The target is tRNA (cytidine(56)-2'-O)-methyltransferase.

Target sequence: MEKDIVVLRYGHRIVRDYRVTSHCCLVARAFGAKKVEIVGDKDQKIIDTVNDINKRWGNGAEAEFVDNWRPRISYYKNKGYKVVHLTMYGISVQDAEKTLENDKKILVVIGSQKVEPEVYEKADYNVSVTTQPHSEIAALAVFLDRMFKGNELTKKFSGAEVEIEPNPKGKTIHESRKNK

Starting minibinder sequence: MKRPTTPEEREEVFQALLERLAQAIRENGIRYRTSEGYALYDRYFAELAKLFGDDFTPEDADRLYNAWKEYAEQND

Predicted starting complex, target first:
């Protein structure tokens, strides 16, 4: 089933969160999300990283910075998206998978710091990936994989200059760059 | 109310809507981070989304929110 999933990450801090936010973007891309919207201090290095990955590894989710989370949640709800907030306090992802089975459009909200209570209230579902402390990156990956039922793990990315050939005993990389 | 069909018409409608919003905030003493203030934002959001239809963009939503916040903060 082809779902349209947008990731909204809020709480990005330019000095402190570069690595975590960039990894969230890469996970969103690799696991089939359509795009990533980042709320927080604008950080061009993240955009450049994502653009470089899309150039070399093929066309996938892009990232953009936005000023506020409230109008974006309102916008996506208006466009028919179900809003899912990933938090250890939510219903299990196993139950959410059943509940969301027929929903084609999903906005997934993840944070990098203390989340305002209003986010819990505005979400259609608060969803946990285990109740144990871990990473929003891990939660995002597991959630996306459940929504796409693992089909995203073998996706081909158009325009890739770099592709991996599976090799049980080593590294096999195919590169094709056009010189002009 | 006539639905705008060009970028120029949409901008005119947007500006008129913002003027109405600013006036409503002043007349009702709306303050930032109040339930009444968020309800006013939601009403104007719904009107804008309906008027623009398929042309409604996330940037339009951002512009409306930023204007609402700015006007309401002037009453704080």
């Amino acid at each position: 089933m082809e779902k349209d999933i947008v990731v909204l990450r809020y709480g990005h801090r330019i000095v402190r969160d570069y690595r975590v936010t960039s990894h969230c973007c890469l996970v969103a891309r690799a696991f089939g999300a359509k795009k990533v919207e980042i709320v927080g201090d604008k950080d061009q290095k993240i955009i450049d990283t994502v653009n470089d990955i899309n150039k070399r590894w093929g066309n996938g989710a892009e990232a953009e910075f936005v000023d506020n989370w409230r109008p974006r949640i309102s916008y996506y709800k208006n466009k028919g998206y179900k809003v899912v907030h990933l938090t250890m306090y939510g219903i299990s992802v196993q139950d959410a998978e059943k509940t969301l089975e027929n929903d084609k459009k999903i906005l997934v909200v993840i944070g990098s710091q203390k989340v305002e209570p209003e986010v819990y209230e505005k979400a259609d579902y608060n969803v946990s990936v285990t109740t144990q402390p871990h990473s929003e990156i891990a939660a995002l990956a597991v959630f996306l994989d459940r929504m796409f039922k693992g089909n995203e793990l073998t996706k081909k990315f158009s325009g890739a200059e770099v592709e991996i050939e599976p090799n049980p005993k080593g590294k096999t990389i195919h590169e094709s760059r056009k010189n002009k | 109310m006539k639905r705008p069909t060009t970028p120029e018409e949409r901008e005119e409608v947007f500006q008129a809507l913002l003027e109405r919003l600013a006036q409503a905030i002043r007349e009702n003493g709306i303050r930032y981070r109040t339930s009444e203030g968020y309800a006013l934002y939601d009403r104007y959001f719904a009107e804008l989304a309906k008027l623009f239809g398929d042309d409604f963009t996330p940037e339009d939503a951002d512009r409306l929110y930023n204007a609402w916040k700015e006007y309401a903060e002037q009453n704080d």

All structures and binding changes here are computational predictions, not measurements.

The binder's Y41 grazes target P71 and S74, and its F56 rests against target Y75. Would Y41→F/F56→L be predicted to bind less well than the starting design?

No, it is predicted to bind better, and it becomes the parent sequence. F41 settles against target P71, while L56 keeps the Y75 contact and adds a backbone hydrogen bond to target K79. These gains may outweigh binder Y65's lost hydrogen bond to target R70, though neither mutation can be credited alone.

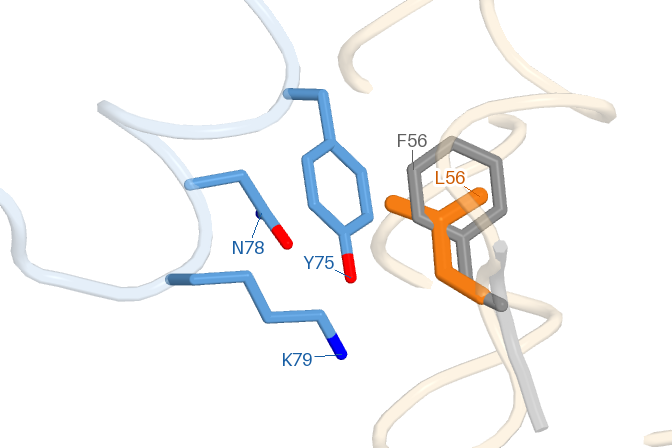
F56→L near target Y75, N78 and K79, with the old side chain gray, the new one orange and target residues blue. Each close-up shows one of several predicted models, with close polar atoms joined by dashes; the text follows the consensus of the predictions, so the two can differ.

Binder F45 lies against target S74, Y75 and N78, L56 meets target Y75 and K79, and A61 touches target P71. Is F45→Q/L56→Q/A61→M worth pursuing?

No, its predicted binding is far worse. Both glutamines hydrogen-bond to target N78 and M61 reaches target Y75, but Q45 loses contact with that ring. The new polar bonds may not repay the loss of hydrophobic side chains, or methionine may crowd position 61.

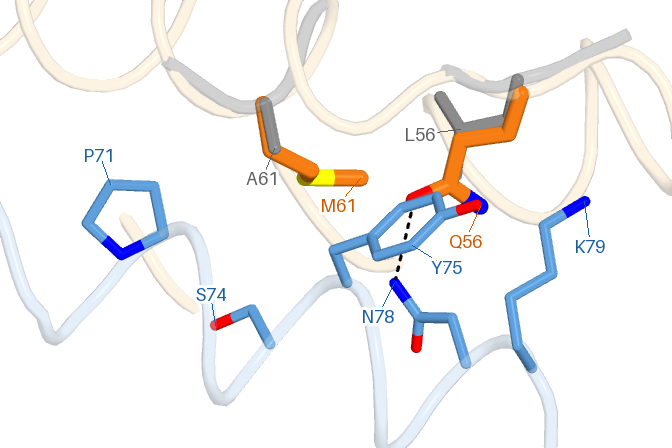
L56→Q/A61→M with target P71, S74, Y75, N78 and K79.

Binder L18 and R20 in helix 1, and S35 in helix 2, make no lasting target contact. Does L18→I/R20→Q/S35→K gain or lose affinity?

Neither: computed affinity is about the same, and the parent sequence stays. The replacements also make no lasting contact, which probably explains their lack of effect.

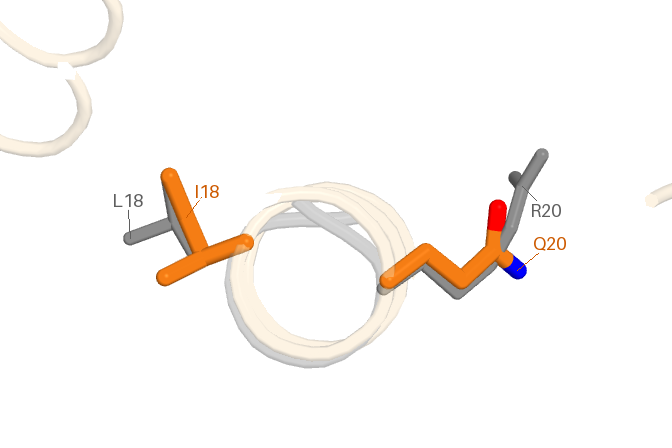
L18→I/R20→Q, with no target residue near enough to draw.

Binder D42 forms a salt bridge with target K122, P58 sits against target R72 and Y75, and E59 brushes that same arginine. Would D42→E/P58→Q/E59→Y bind less well than the parent sequence?

Yes, predicted binding is weaker. E42 keeps the bridge and hydrogen-bonds to target S74, Q58 retains proline's partners, and Y59 touches and hydrogen-bonds to target E64. These contacts do not explain the decline.

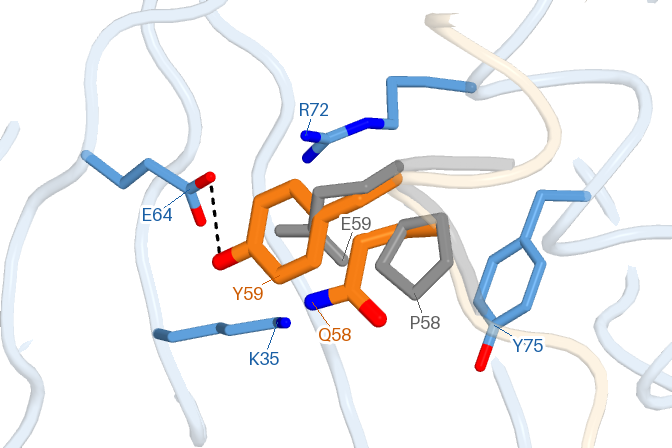
P58→Q/E59→Y with target K35, E64, R72 and Y75.

Binder R33 has no stable target partner, while in helix 3, A61 touches target P71 and Y65 spans target N68, R70 and P71. Is R33→K/A61→V/Y65→F worth pursuing?

No, this candidate is expected to bind worse. F65 keeps tyrosine's partners and V61 adds target Y75. However, binder F41 shifts from target P71 to R70, binder F45 leaves Y75, and binder L56 loses its backbone bond to target K79. Valine's extra bulk may be displacing its neighbors.

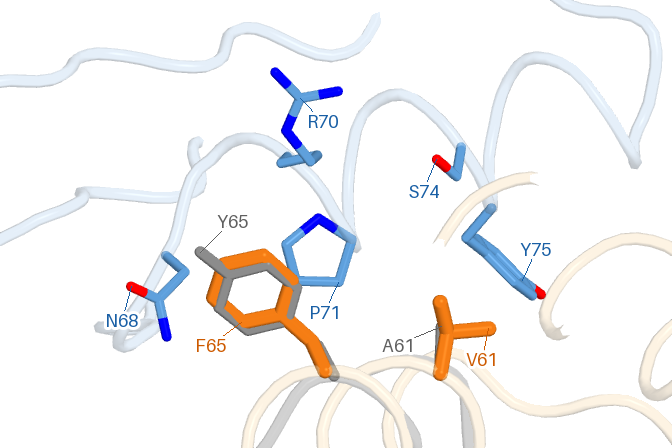
A61→V/Y65→F with target N68, R70, P71, S74 and Y75.

Binder A61 sits against target P71, and binder N66 hydrogen-bonds to target N68. Does A61→H/N66→A gain or lose affinity?

It loses a great deal of predicted affinity. No reliable bound arrangement emerges, so its contacts are unknown. Histidine may be too large for alanine's space, and A66 cannot supply a side-chain hydrogen bond.

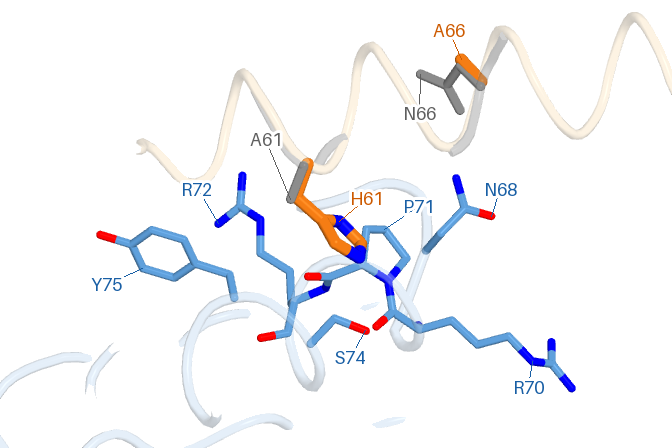
A61→H/N66→A laid onto the parent sequence's pose, with target N68, R70, P71, R72, S74 and Y75.

Binder F45, in helix 2, covers target S74, Y75 and N78, whereas binder R33 and W68 lack lasting target contacts. Would R33→K/F45→V/W68→F bind less well than the parent sequence?

No, modelled binding improves, and this candidate becomes the parent sequence. V45 touches only S74, but binder D42 now hydrogen-bonds to that serine, A49 meets target N78, and G53 gains a backbone bond to target K79. Binder N66 loses its bond to target N68. A smaller residue at 45 may let the helix settle closer, although the other mutations could contribute.

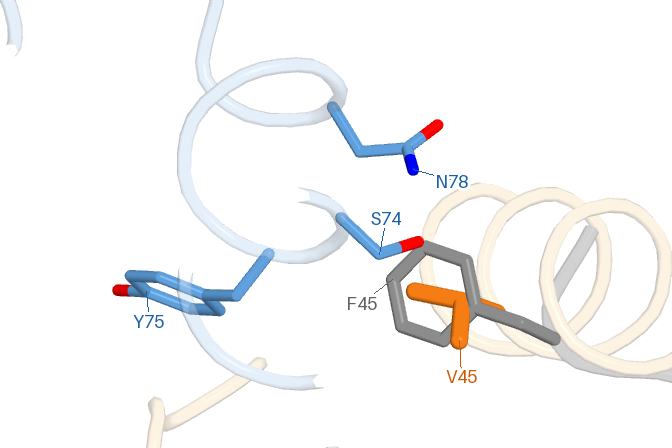
F45→V with target S74, Y75 and N78.

Binder F41 and A61 both contact target P71, while the binder's loop residue T57 skims target Y75. Is F41→L/T57→V/A61→S worth pursuing?

No, computed binding is much worse. L41 no longer holds a target contact, and V57 remains marginal. S61 touches target P71 and Y75 and hydrogen-bonds to the proline's backbone. Losing the aromatic ring at 41 is a plausible cost, as is burying a polar serine.

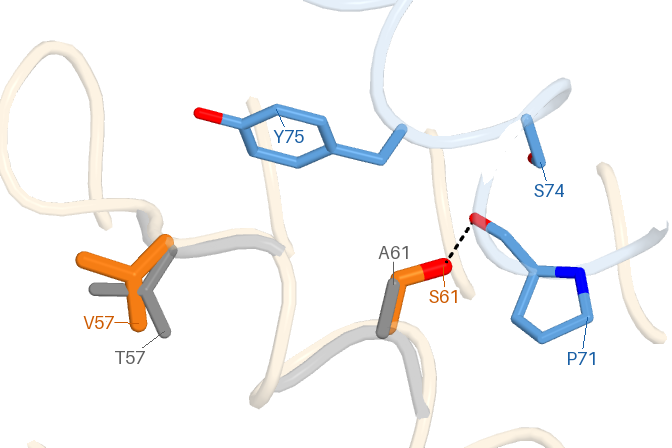
T57→V/A61→S with target P71, S74 and Y75.

Binder A22 has no regular target contact, and P58 leans on target R72 and Y75. Does A22→G/P58→A gain or lose affinity?

Neither: predicted affinity is essentially unchanged, so the parent sequence is kept. A58 holds the same partners, suggesting that proline's ring is dispensable. Binder G53's bond to target K79 and binder E59's salt bridge to target R72 disappear at no evident cost.

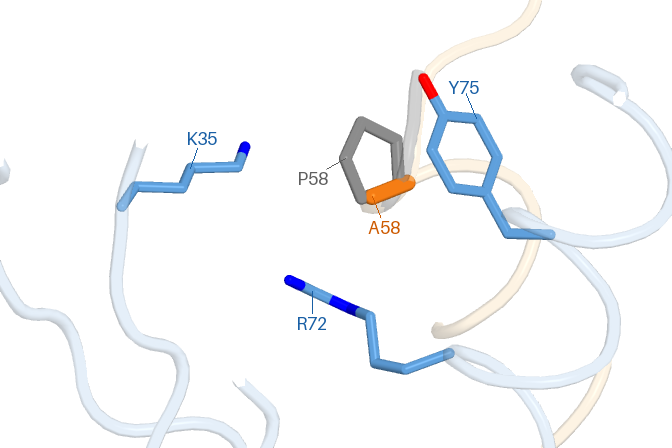
P58→A with target K35, R72 and Y75.

Binder Y38 lies against target R70 and E118, A61 against target P71, and Y65 across target N68, R70 and P71. Would Y38→M/A61→N/Y65→Q bind less well than the parent sequence?

Yes, far less well in the prediction, and it cannot be placed on the target with confidence. Removing both aromatic rings while putting a polar amide beside P71 probably strips away much of the hydrophobic fit.

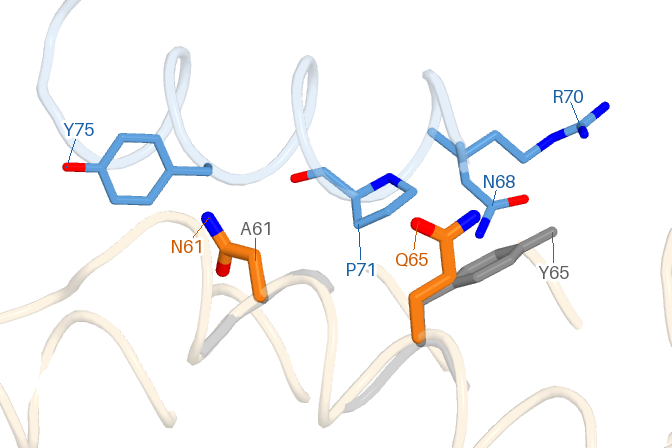
A61→N/Y65→Q laid onto the parent sequence's pose, with target N68, R70, P71 and Y75.

Binder D62 forms a salt bridge with target R72, while binder Y38 and Y65 both contact target R70. Is Y38→F/D62→N/Y65→F worth pursuing?

No, it is predicted to bind worse. Both phenylalanines preserve the tyrosines' packing, but neutral N62 loses the bridge and only grazes target D67, N68 and P71. The binder loop also loosens at target K79. The missing charge is a likely cause, though the lost hydroxyls may matter too.

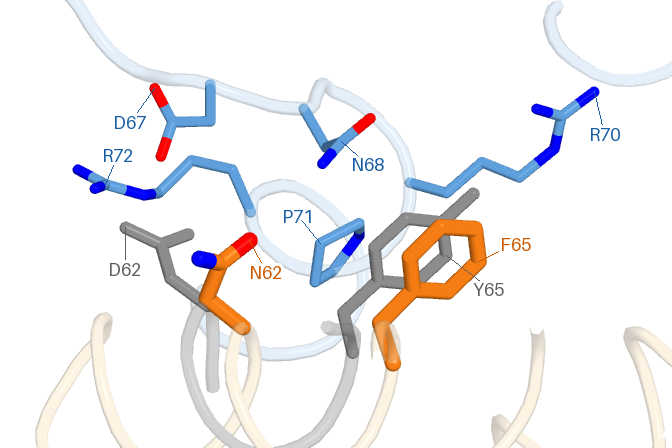
D62→N/Y65→F with target D67, N68, R70, P71 and R72.

Binder Y38 contacts target R70 and E118, F41 meets target P71, and E59 pairs with target R72 while lying near the target's like-charged E64. Does Y38→R/F41→Y/E59→M gain or lose affinity?

It loses modelled affinity. R38 forms a salt bridge with E118 but brings positive charge close to R70. Y41 still touches P71, and M59 drops out of contact. Repulsion between the arginines, together with the lost ring, may outweigh the new bridge.

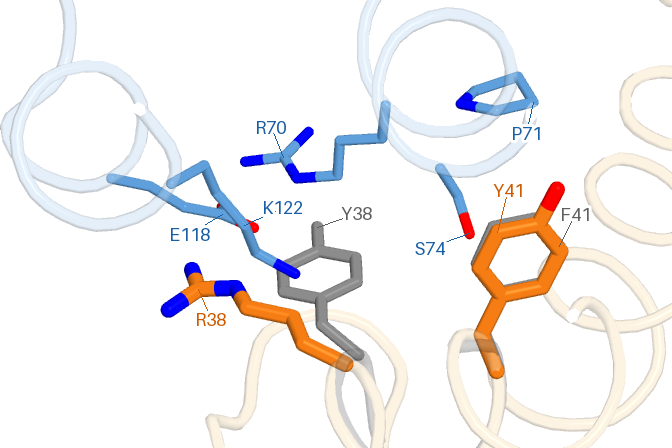
Y38→R/F41→Y with target R70, P71, S74, E118 and K122.

Binder T57 brushes target Y75, E59 bridges to target R72, and Y65 covers target N68, R70 and P71. Would T57→V/E59→M/Y65→S bind less well than the parent sequence?

Yes, expected binding falls sharply. V57 and M59 make only glancing contacts, and S65 retains just P71, although binder F41 now reaches R70. Serine is probably too small to replace the broad face of tyrosine.

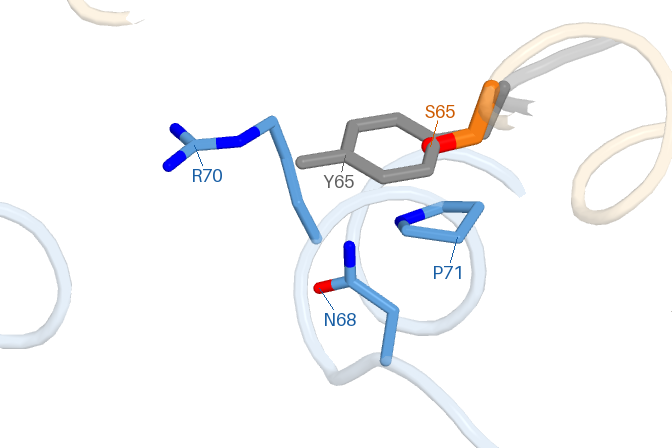
Y65→S with target N68, R70 and P71.

Binder V45 touches target S74, L56 lies against target Y75 and K79, and P58 meets target R72 and Y75. Is V45→I/L56→M/P58→E worth pursuing?

No, predicted binding is far worse. I45 and M56 keep the old contacts. E58 gains salt bridges to target K35 and R72 and a hydrogen bond to target Y76, but approaches the target's acidic E37 and E64, while binder E59 loses its bridge. Charge repulsion may cancel the gains, and extra bulk at 45 could also hurt.

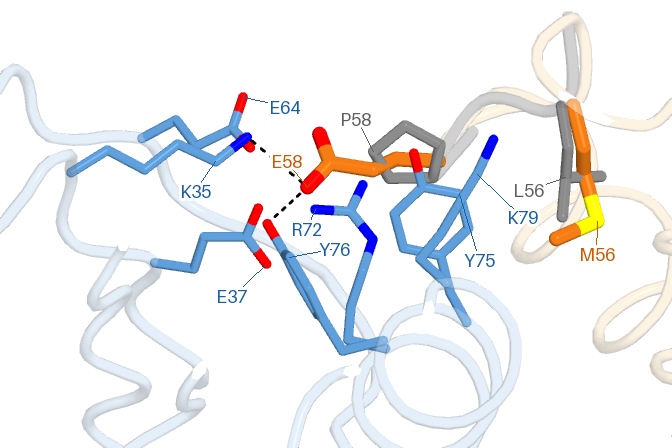
L56→M/P58→E with target K35, E37, E64, R72, Y75, Y76 and K79.

Binder F41 and Y65 both rest on target P71, with Y65 extending to target N68 and R70. Does F41→L/Y65→P gain or lose affinity?

Computed affinity drops steeply, and no trustworthy complex is predicted. Both rings are gone, and proline, which cannot donate a backbone hydrogen bond, may also distort helix 3.

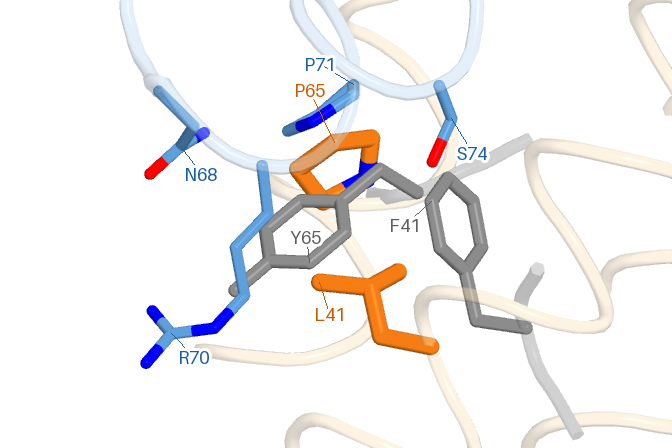
F41→L/Y65→P laid onto the parent sequence's pose, with target N68, R70, P71 and S74.

Binder F41 touches target P71, and its neighbor D42 bonds to target S74 and K122. Would F41→I/D42→P bind less well than the parent sequence?

Yes, it is predicted to bind much less well. I41 only skims target R70, P71 and S74, P42 loses both polar interactions, and the binder loop loosens at target K79. The lost contacts and a proline within helix 2 probably both contribute.

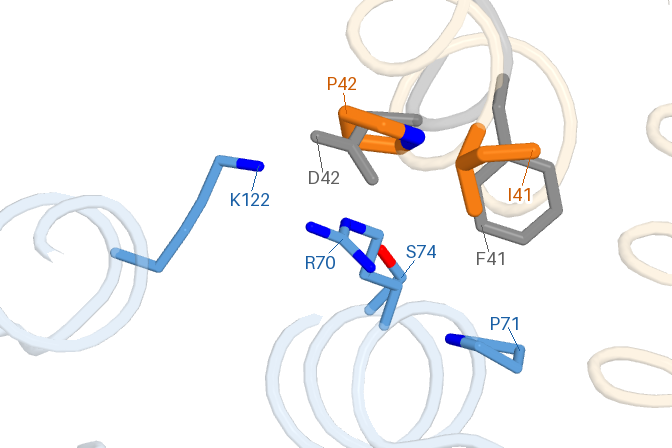
F41→I/D42→P with target R70, P71, S74 and K122.

Binder A46 scarcely reaches target N78, while A61 nestles against target P71. Is A46→T/A61→Y worth pursuing?

No, modelled binding is far worse. T46 makes no lasting contact, while Y61 spreads over target P71, S74, Y75 and N78 and hydrogen-bonds to the last. Binder D42 and G53 lose their hydrogen bonds, and binder A49 leaves N78. The large ring may wedge the surfaces apart despite making contacts of its own.

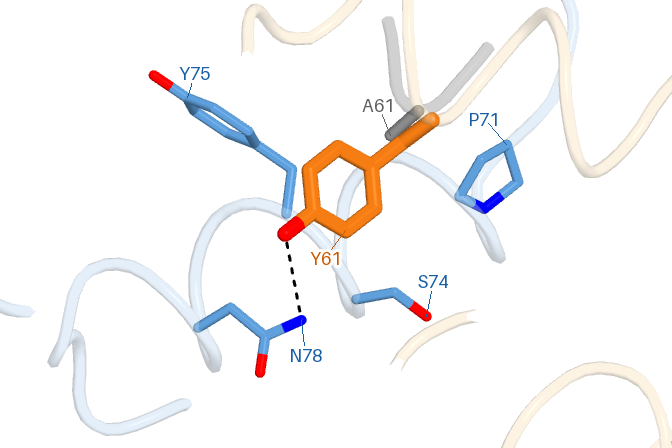
A61→Y with target P71, S74, Y75 and N78.

Binder Y38 rests against target R70 and E118, and L56 against target Y75 and K79. Does Y38→Q/L56→Q gain or lose affinity?

It loses predicted affinity by a wide margin. Q38 hardly reaches its partners, while Q56 keeps its packing but moves its backbone hydrogen bond from K79 to Y75. Flexible, polar glutamines seem poor substitutes for a ring and a hydrophobic side chain, though their effects cannot be separated.

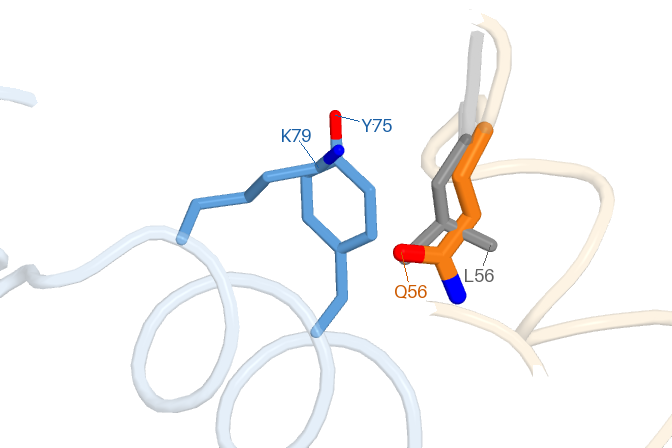
L56→Q with target Y75 and K79.

The best design overall carries R33→K/Y41→F/F45→V/F56→L/W68→F. It is predicted to bind far better than the starting design, with a confidently modelled interface.

Final sequence: MKRPTTPEEREEVFQALLERLAQAIRENGIRYKTSEGYALFDRYVAELAKLFGDDLTPEDADRLYNAFKEYAEQND

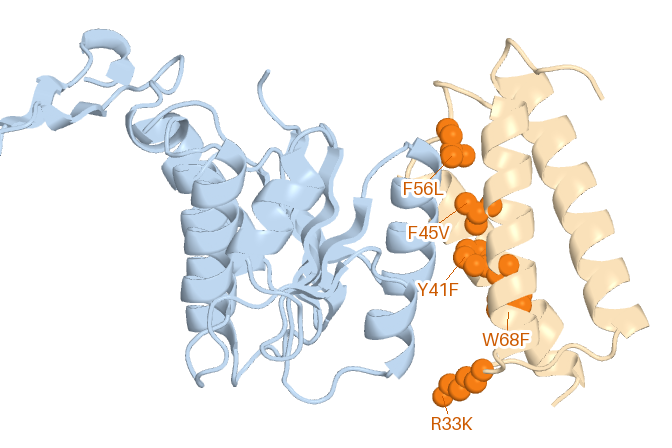
The final complex, with the target pale blue, the binder pale orange and side chains that differ from the start as orange spheres.

The predictions favor a binder that surrounds target R70 and P71 with aromatic rings, supplied by Y38, F41 and Y65, and keeps a small alanine at 61. Along target S74, Y75, N78 and K79, they favor modest hydrophobic side chains: binder V45, A49 and L56. Acidic binder residues D42 and D62 complete the interface by pairing with target K122 and R72, respectively. Binder position 58 accepts proline or alanine, and the salt bridge from E59 appears optional.

Because every candidate combines mutations, these preferences are inferences. The predictions argue against enlarging binder A61, removing the rings at 38, 41 or 65, neutralizing D62, or putting glutamine at 56 or proline at 42 or 65. They also disfavor arginine at 38 and glutamate at 58, where a new salt bridge comes with a like-charged neighbor.